User: The target is a methyltransferase from Candidatus Woesearchaeota archaeon.

Target sequence: MMEIYHPREDSYLLEKYVKKHAKGICLDMGTGSGIQAKAAASSKKVVKVFALDINRQAVGHCREIRNKKIICLKSDLFMVFRGNRDYRDLKFDTIIFNPPYLPEEKKDKDIALDGGEKGYELIQKFLNQAKFYMKPRTIILLVFSSFTGRDKVNQYLLKKGFRFREMEKAHIFFEDIYCYKIMQK

Starting binder: MIEEVIKDMERIVLTSKTLEEFLDRAVRHLVFRNRQMPPENDPENRKILDQIFALSLKEWKRLHG

Structure prediction before any mutation:
């Protein structure tokens, strides 16, 4: 059956800030259900939304939205843009990411080892790649779980020369979800 | 689904050596499982997961405490 992440409290928290801040050319990394791409596209300030997902079924679902602002592409993070002449000068005004709680791998059997640490590694990889597609005023809207480790994320952002603000924290079930606005220094 | 959660929690009970280790592994697992469940059933499913957590904690204390 289809394995698209259904919108939840983390999705709605991020959607709130996407509606508030999205502008220009947007990237919805890991688009899933398309909730963030639709939210961004609904704004008159948004010209275009690239909605990316590694999951082919999510990309197909995204295309069924049939919104002229939304371009749905299969990609592992930013890989679809690398070496592509059509996207050589592509920069985003708004980058949106709700990373999965655990990576896409088949390590579910060993839950004790994977409890959030893989999400941190994915955020690192995402941020490292995102640098090449940003302008000085680009914002990143990122949500992540307390199990990822707020201090680890903060330390990494500082180490890599980002400035950031915690826009909101929500307590949900056994976790806190943080929504960050991130910019280049 | 719930059966798989119970089996995994039993394993976490048996293999966690400290209370801190048990709590960290248990709650991470339950969040993971809840995120895989249909969100329209969150109130009911989260209640069930809370009960599994409570029973698992009790059993861990019986075996290790």
């Amino acid at each position: 059956m289809m394995e698209i992440y259904h919108p939840r409290e983390d999705s709605y928290l991020l959607e709130k800030y996407v509606k508030k801040h999205a502008k220009g050319i947007c990237l919805d990394m890991g688009t899933g259900s398309g909730i963030q791409a639709k939210a961004a596209a609904s704004s008159k300030k948004v010209v275009k939304v690239f909605a990316l997902d590694i999951n082919r079924q999510a990309v197909g679902h995204c295309r069924e939205i049939r919104n002229k602002k939304i371009i749905c592409l299969k990609s592992d993070l930013f890989m679809v843009f690398r070496g592509n002449r059509d996207y050589r000068d592509l920069k985003f005004d708004t980058i949106i990411f709700n990373p999965p709680y655990l990576p896409e791998e088949k390590k579910d059997k060993d839950i004790a080892l994977d409890g959030g640490e893989k999400g941190y590694e994915l955020i690192q990889k995402f941020l490292n790649q995102a640098k090449f597609y940003m302008k000085p005023r680009t914002i990143i809207l990122l949500v992540f779980s307390s199990f990822t480790g707020r201090d680890k994320v903060n330390q990494y952002l500082l180490k890599k020369g980002f400035r950031f603000r915690e826009m909101e924290k929500a307590h949900i079930f056994f976790e806190d979800i943080y929504c960050y606005k991130i910019m280049q220094k | 689904m719930i059966e798989e959660v119970i089996k995994d929690m039993e394993r976490i009970v048996l293999t966690s050596k400290t209370l801190e280790e048990f709590l960290d592994r248990a709650v991470r697992h339950l969040v993971f499982r809840n995120r895989q469940m249909p969100p329209e059933n969150d109130p009911e499913n989260r209640k069930i997961l809370d009960q599994i957590f409570a029973l698992s904690l009790k059993e861990w204390k019986r075996l290790h405490g």

Reply: All structures and binding outcomes here are computed, not measured.

User: What does Arg28→Pro/Leu30→Ala/Arg35→Phe/Met37→Tyr do to the binder?

Reply: Predicted binding is much weaker, with no reliable pose. The candidate gives up Arg28's hydrogen bond to the target's Phe147 backbone, Leu30's packing on target Phe174, and Arg35's salt bridges to target Asp10 and Glu175. Proline may also distort the second helix.

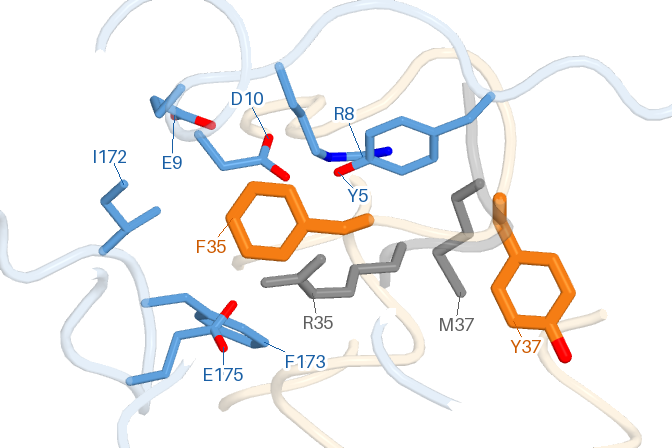
Arg35→Phe/Met37→Tyr overlaid on the parent pose near target Arg8, Asp10 and Glu175, with old side chains gray, new ones orange and target residues blue. In every panel, a dashed line is a polar contact in that particular model; only those that persist from model to model count as bonds in the text.

User: And Leu30→Arg alone?

Reply: It is strongly disfavored by the calculation, which cannot place the binder confidently. Leucine rests against target Phe174, and a charged group probably suits that hydrophobic spot poorly.

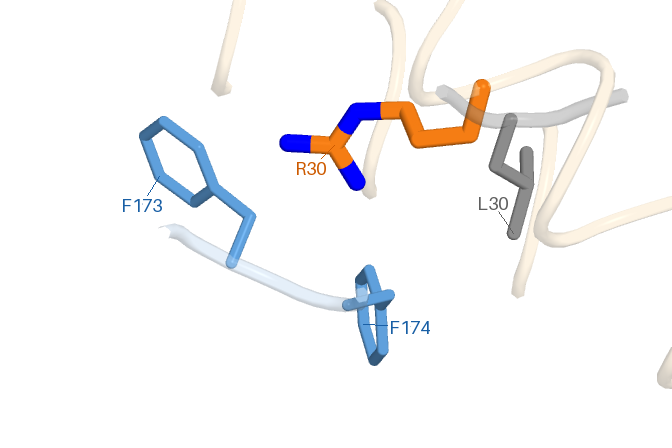
Leu30→Arg beside target Phe173 and Phe174.

User: How about Arg11→Lys/Asp50→Glu?

Reply: This pair is predicted to improve binding and enters the parent sequence. In the first helix, Arg11 has no steady contact, whereas lysine forms a salt bridge with target Asp110 and packs against target Ile111. In the third, the longer Glu50 lies against target Phe173 and Phe174, which aspartate only grazes. Either mutation could be responsible.

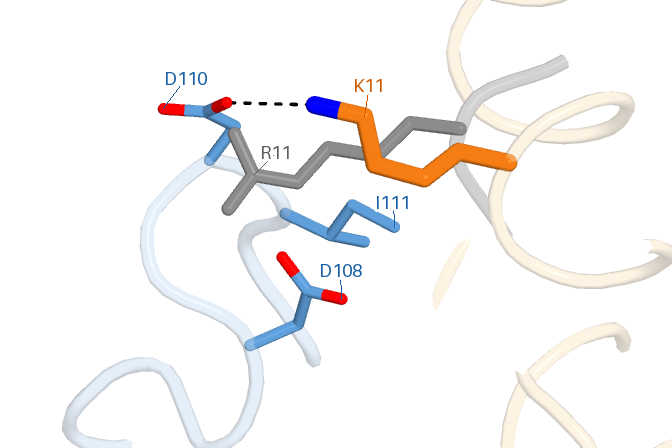
Arg11→Lys near target Asp110 and Ile111.

User: What about Asp8→Ile/Asn34→Leu/Arg35→Lys/Leu49→Pro?

Reply: It comes out far behind in the prediction, without a dependable pose. In the parent, Asn34 and Leu49 contact target Phe173, and Arg35 pairs with target Glu175. Lysine keeps the charge, but proline may break the third helix, so this says little about lysine itself.

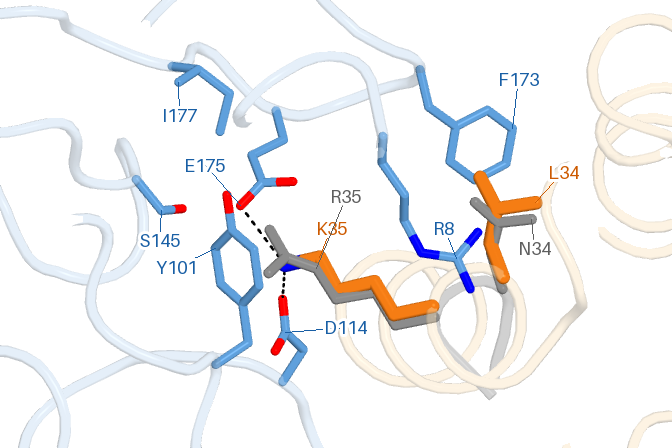
Arg35→Lys/Asn34→Leu near target Arg8, Phe173 and Glu175.

User: What if the only mutation is Arg35→Trp?

Reply: Predicted binding is far weaker, and no convincing complex forms. Arginine lies against target Tyr101 while pairing with target Glu175. Tryptophan is bulky and uncharged, so the position appears to need arginine's charge, its shape or both.

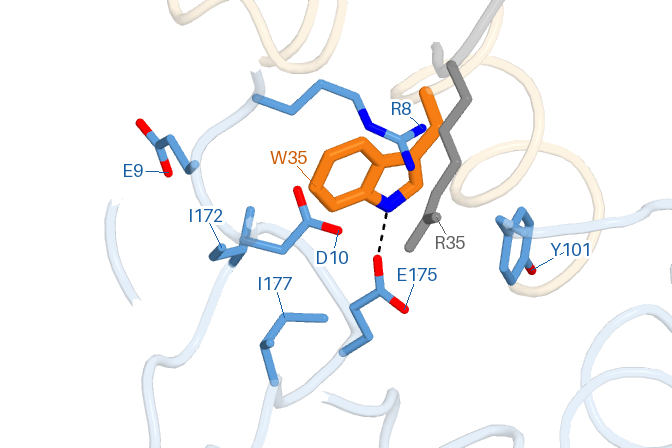
Arg35→Trp near target Asp10, Tyr101 and Glu175.

User: And Phe32→Tyr?

Reply: It is predicted to be neutral, so the parent keeps phenylalanine. Both rings pack against target Pro103 and Ala112, and tyrosine also meets target Tyr101. The hydroxyl seems to be tolerated without adding much.

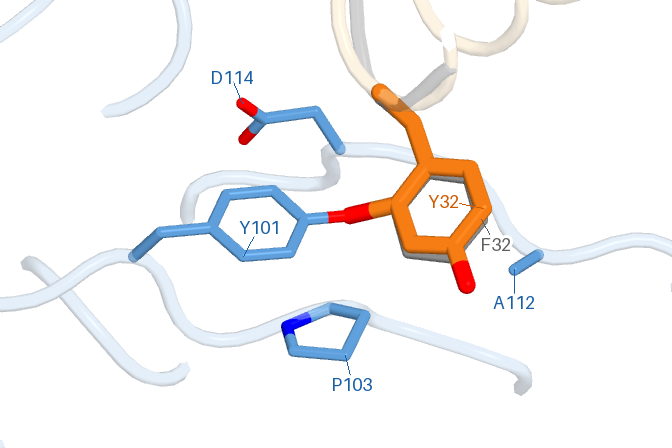
Phe32→Tyr near target Tyr101, Pro103 and Ala112.

User: What does Val27→Gly do?

Reply: Predicted binding is stronger, and glycine is carried forward. Valine's packing on target Phe147 and Phe174 mostly disappears, as does the first helix's packing on target Ile111. However, the binder's Arg28 gains hydrogen bonds to target Tyr101 and the Phe147 backbone, and its His29 reaches target Ala112. Removing the branched side chain may let the second helix settle better.

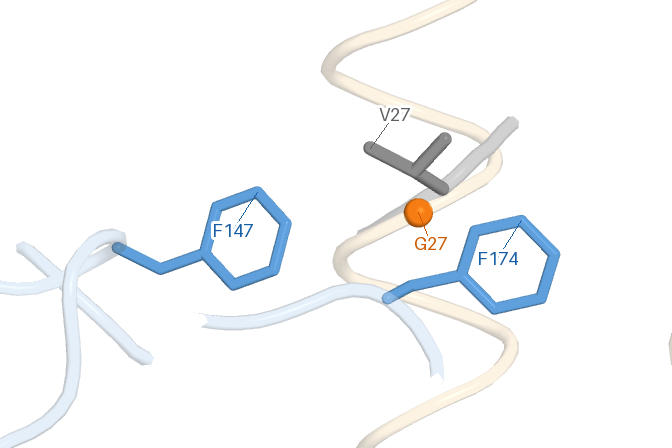
Val27→Gly beside target Phe147 and Phe174.

User: How does Arg25→Pro/Leu30→Val/Arg35→Ala/Glu50→Gln fare?

Reply: It is predicted to impair binding severely, leaving the pose uncertain. Alanine cannot make Arg35's salt bridges, valine shortens Leu30's reach toward target Phe173 and Phe174, and proline may disturb the second helix. Their effects cannot be separated.

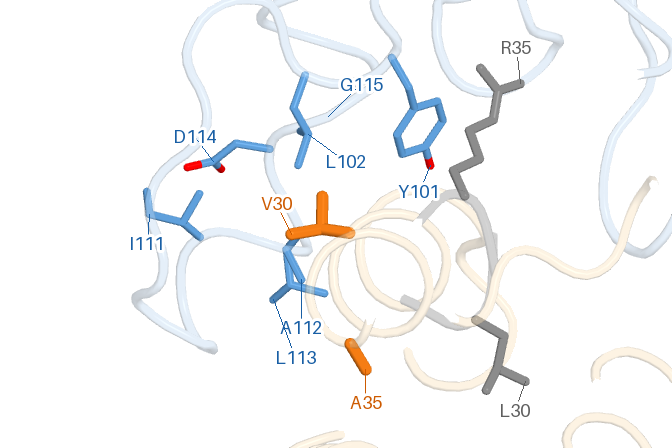
Arg35→Ala/Leu30→Val overlaid on the parent pose, with target Tyr101, Leu102 and Asp114.

User: And Phe32→Gly/Arg46→Tyr?

Reply: The pair is predicted to be strongly deleterious. Glycine gives up the ring's packing on target Tyr101, Leu102 and Ala112. Tyr46 still touches target Phe173, but offers target Glu9 a hydrogen bond in place of a salt bridge. These losses plausibly outweigh removing a positive charge near target Arg8.

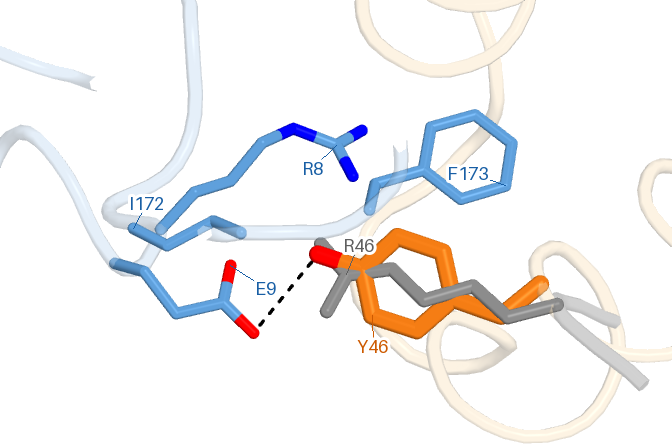
Arg46→Tyr near target Arg8, Glu9 and Phe173.

User: What about Arg28→Asn/Leu30→Ile/Arg35→Leu/Glu50→Pro?

Reply: The calculation heavily disfavors it and finds no trustworthy pose. Asparagine may be too short to reach target Phe147 as Arg28 does, leucine cannot replace Arg35's salt bridges, and proline puts a likely kink where Glu50 meets target Phe173 and Phe174.

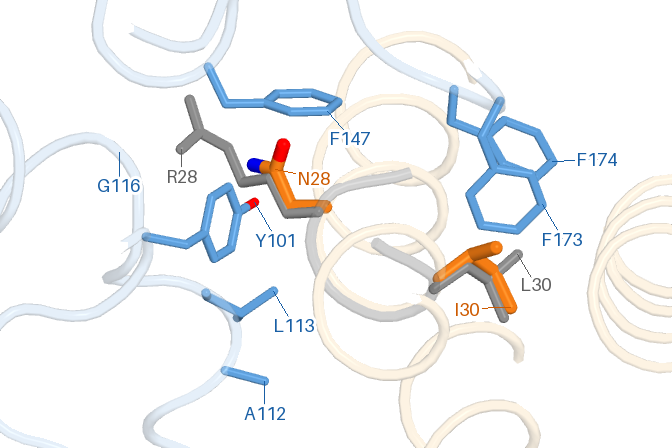
Arg28→Asn/Leu30→Ile overlaid on the parent pose near target Tyr101, Phe147 and Phe174.

User: How about Asp8→Gln/Arg25→His/Arg28→Phe/Pro38→Val?

Reply: Predicted binding is much weaker. Gln8 gains a hydrogen bond to target Asp110, His25 packs on target Leu113, and Phe28 spreads over the target's loops around Pro103 and Gly115. But the binder shifts: Arg28's hydrogen bonds vanish, Val31 and Phe32 leave target Tyr101, and Asn34 loses its backbone bond to target Arg8. The new contacts apparently cannot compensate.

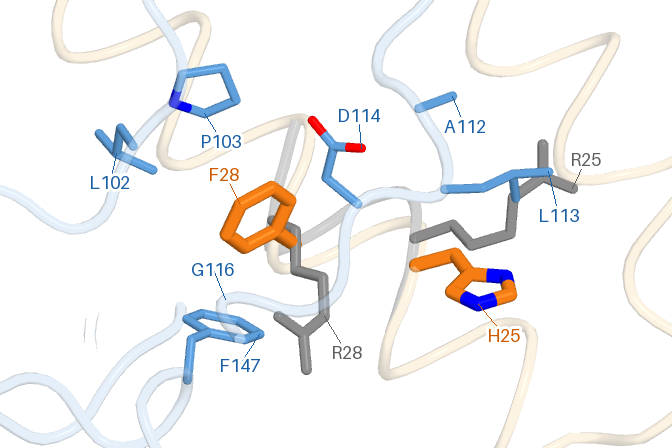
Arg28→Phe/Arg25→His near target Pro103, Leu113 and Phe147.

User: And Phe32→Leu/Gln36→His/Met37→Asp/Arg46→Tyr?

Reply: This candidate falls far behind in the prediction and has no reliable placement. It removes the ring beside target Tyr101 and the salt bridge to target Glu9, and alters Met37, whose backbone bonds to target Arg8. Any of these could contribute.

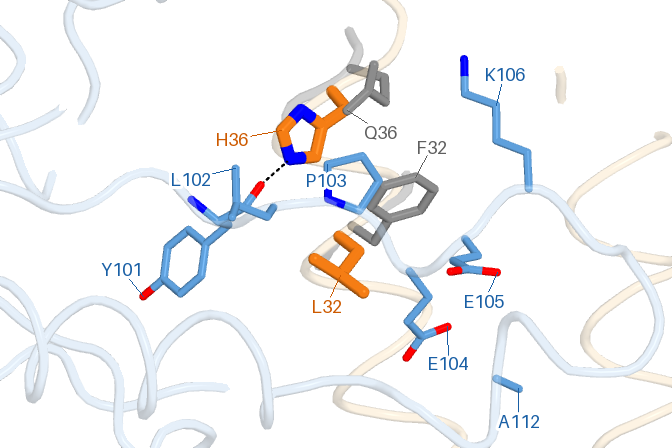
Phe32→Leu/Gln36→His near target Tyr101, Leu102 and Pro103.

User: What does His29→Phe/Val31→Leu/Arg35→Trp/Gln36→Trp do?

Reply: It is predicted to impair binding greatly, with no credible pose. Arg35→Trp is already very damaging alone in the predictions, so little can be concluded about the rest, including leucine where Val31 fits against target Tyr101, Phe174 and Glu175.

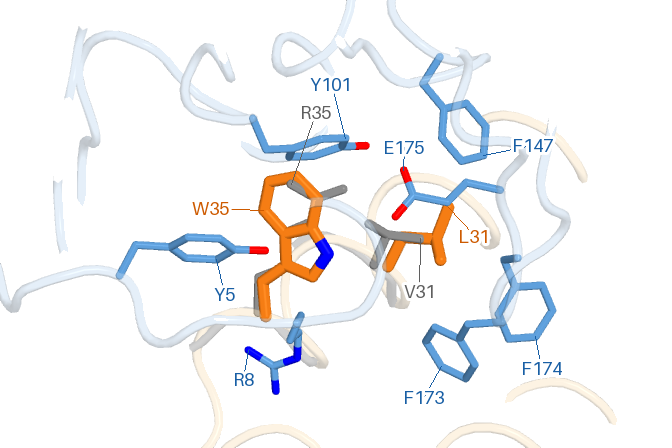
Arg35→Trp/Val31→Leu overlaid on the parent pose near target Tyr101, Phe174 and Glu175.

User: What about Asn34→Tyr/Glu50→Phe?

Reply: Predicted binding is far weaker. Tyr34 keeps the backbone bond to target Arg8, packs against it and adds a hydrogen bond to target Glu9. Phe50 meets target Phe173 and Phe174 as glutamate does. The binder's His29 leaves target Ala112, but the contacts do not explain so large a drop.

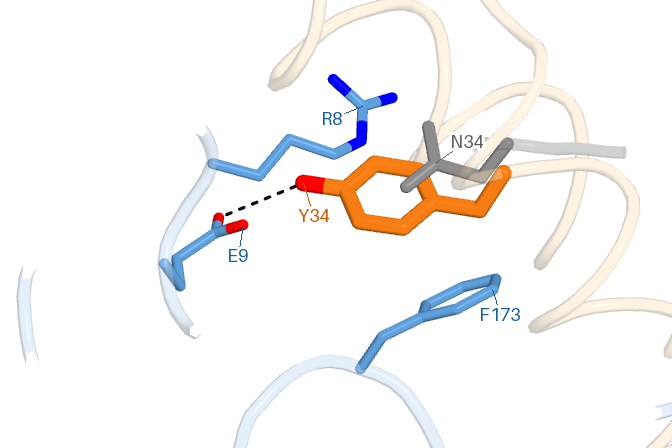
Asn34→Tyr near target Arg8, Glu9 and Phe173.

User: And Phe32→Tyr/Gln51→Lys?

Reply: Predicted binding is essentially unchanged, and the parent stays. Tyrosine holds on to target Tyr101 and Ala112 while trading Leu102 for Pro103. Neither residue at binder position 51 makes a steady contact.

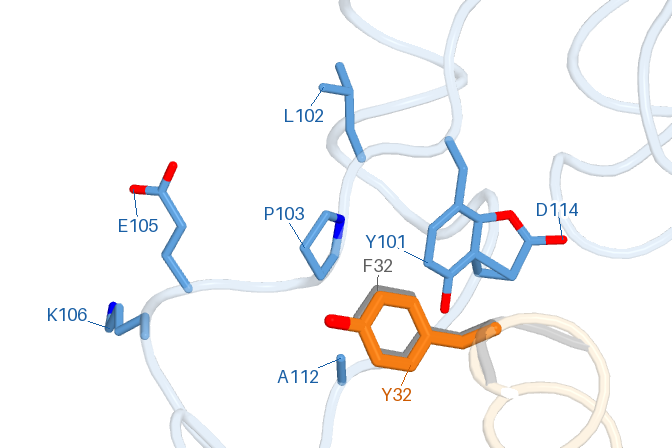
Phe32→Tyr near target Tyr101, Pro103 and Ala112.

User: How about Leu14→Glu/Gly27→Pro/Phe32→Tyr/Gln51→Lys?

Reply: This comes out ahead in the prediction and becomes the parent sequence. Pro27 restores packing on target Phe147 and Phe174, Tyr32 rests on target Tyr101 and Pro103, and the binder's Val31 gains target Phe173. Since Phe32→Tyr/Gln51→Lys is predicted to be neutral, the gain probably involves Pro27 or Glu14. Only proline touches the target, but an indirect effect of glutamate remains possible.

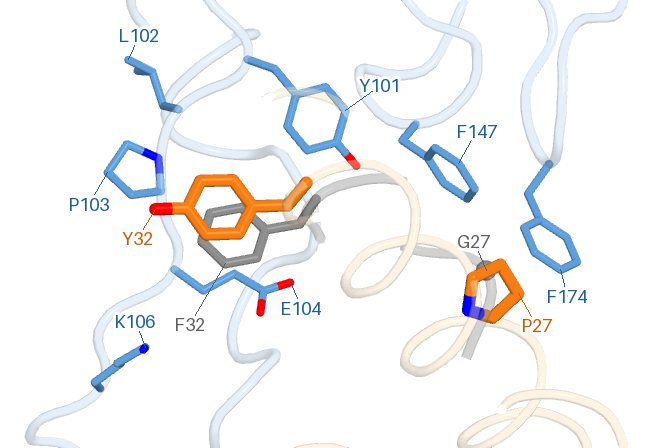
Phe32→Tyr/Gly27→Pro near target Tyr101, Pro103, Phe147 and Phe174.

User: And Leu30→Trp/Tyr32→His?

Reply: The calculation strongly disfavors it and yields no settled pose. Tryptophan may be too large for leucine's place against target Phe173 and Phe174, while histidine offers target Tyr101 and Pro103 a smaller, more polar ring.

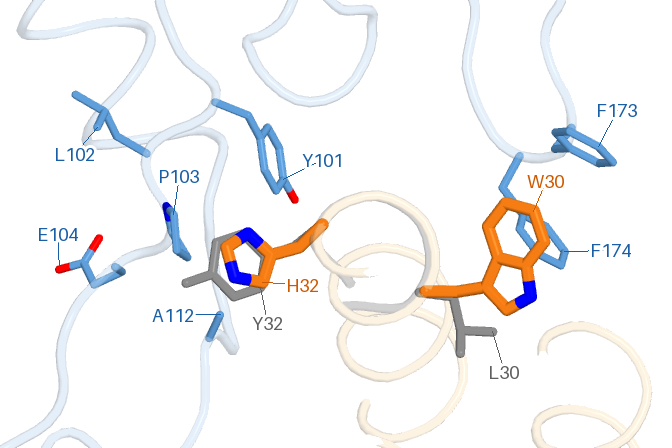
Tyr32→His/Leu30→Trp near target Tyr101, Pro103, Phe173 and Phe174.

User: Which design is best overall?

Reply: The one carrying Arg11→Lys/Leu14→Glu/Val27→Pro/Phe32→Tyr/Asp50→Glu/Gln51→Lys. Its interface is confidently modelled, and its predicted binding is much stronger than the starting binder's.

Its sequence: MIEEVIKDMEKIVETSKTLEEFLDRAPRHLVYRNRQMPPENDPENRKILEKIFALSLKEWKRLHG

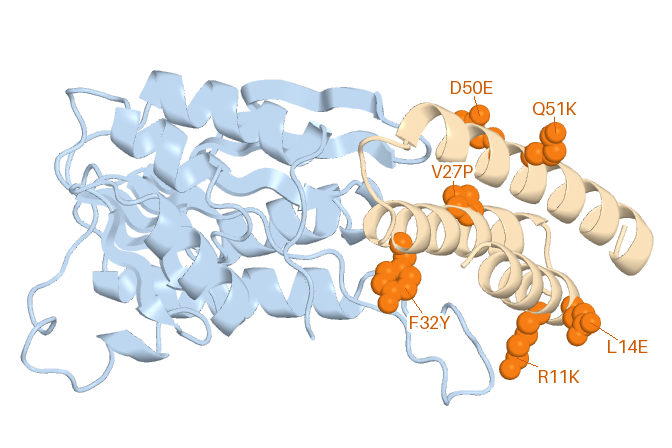
The whole final complex, with the target pale blue, the binder pale orange and side chains that differ from the start as orange spheres.

User: What does this target want from a binder?

Reply: The predictions favor a helix that covers the target's aromatic Tyr101, Phe147, Phe173 and Phe174. On the binder, that means Leu30 and Val31, phenylalanine or tyrosine at 32, and proline or glycine rather than valine at 27. Leu49, Glu50 and Phe53 extend the packing from the third helix.

Polar contacts surround this patch. Binder Arg35 pairs with target Asp10 and Glu175, Arg28 bonds to the target's Phe147 backbone, Arg46 pairs with target Glu9, and Asp42 with target Arg8, which also bonds to the binder's backbone at 34, 35 and 37.

The clearest things to avoid are arginine at binder position 30 and tryptophan at 35, each strongly disfavored alone. Replacing Arg28, Asn34 or Arg46, or shrinking the ring at 32, is also disfavored, though only in combination with other mutations.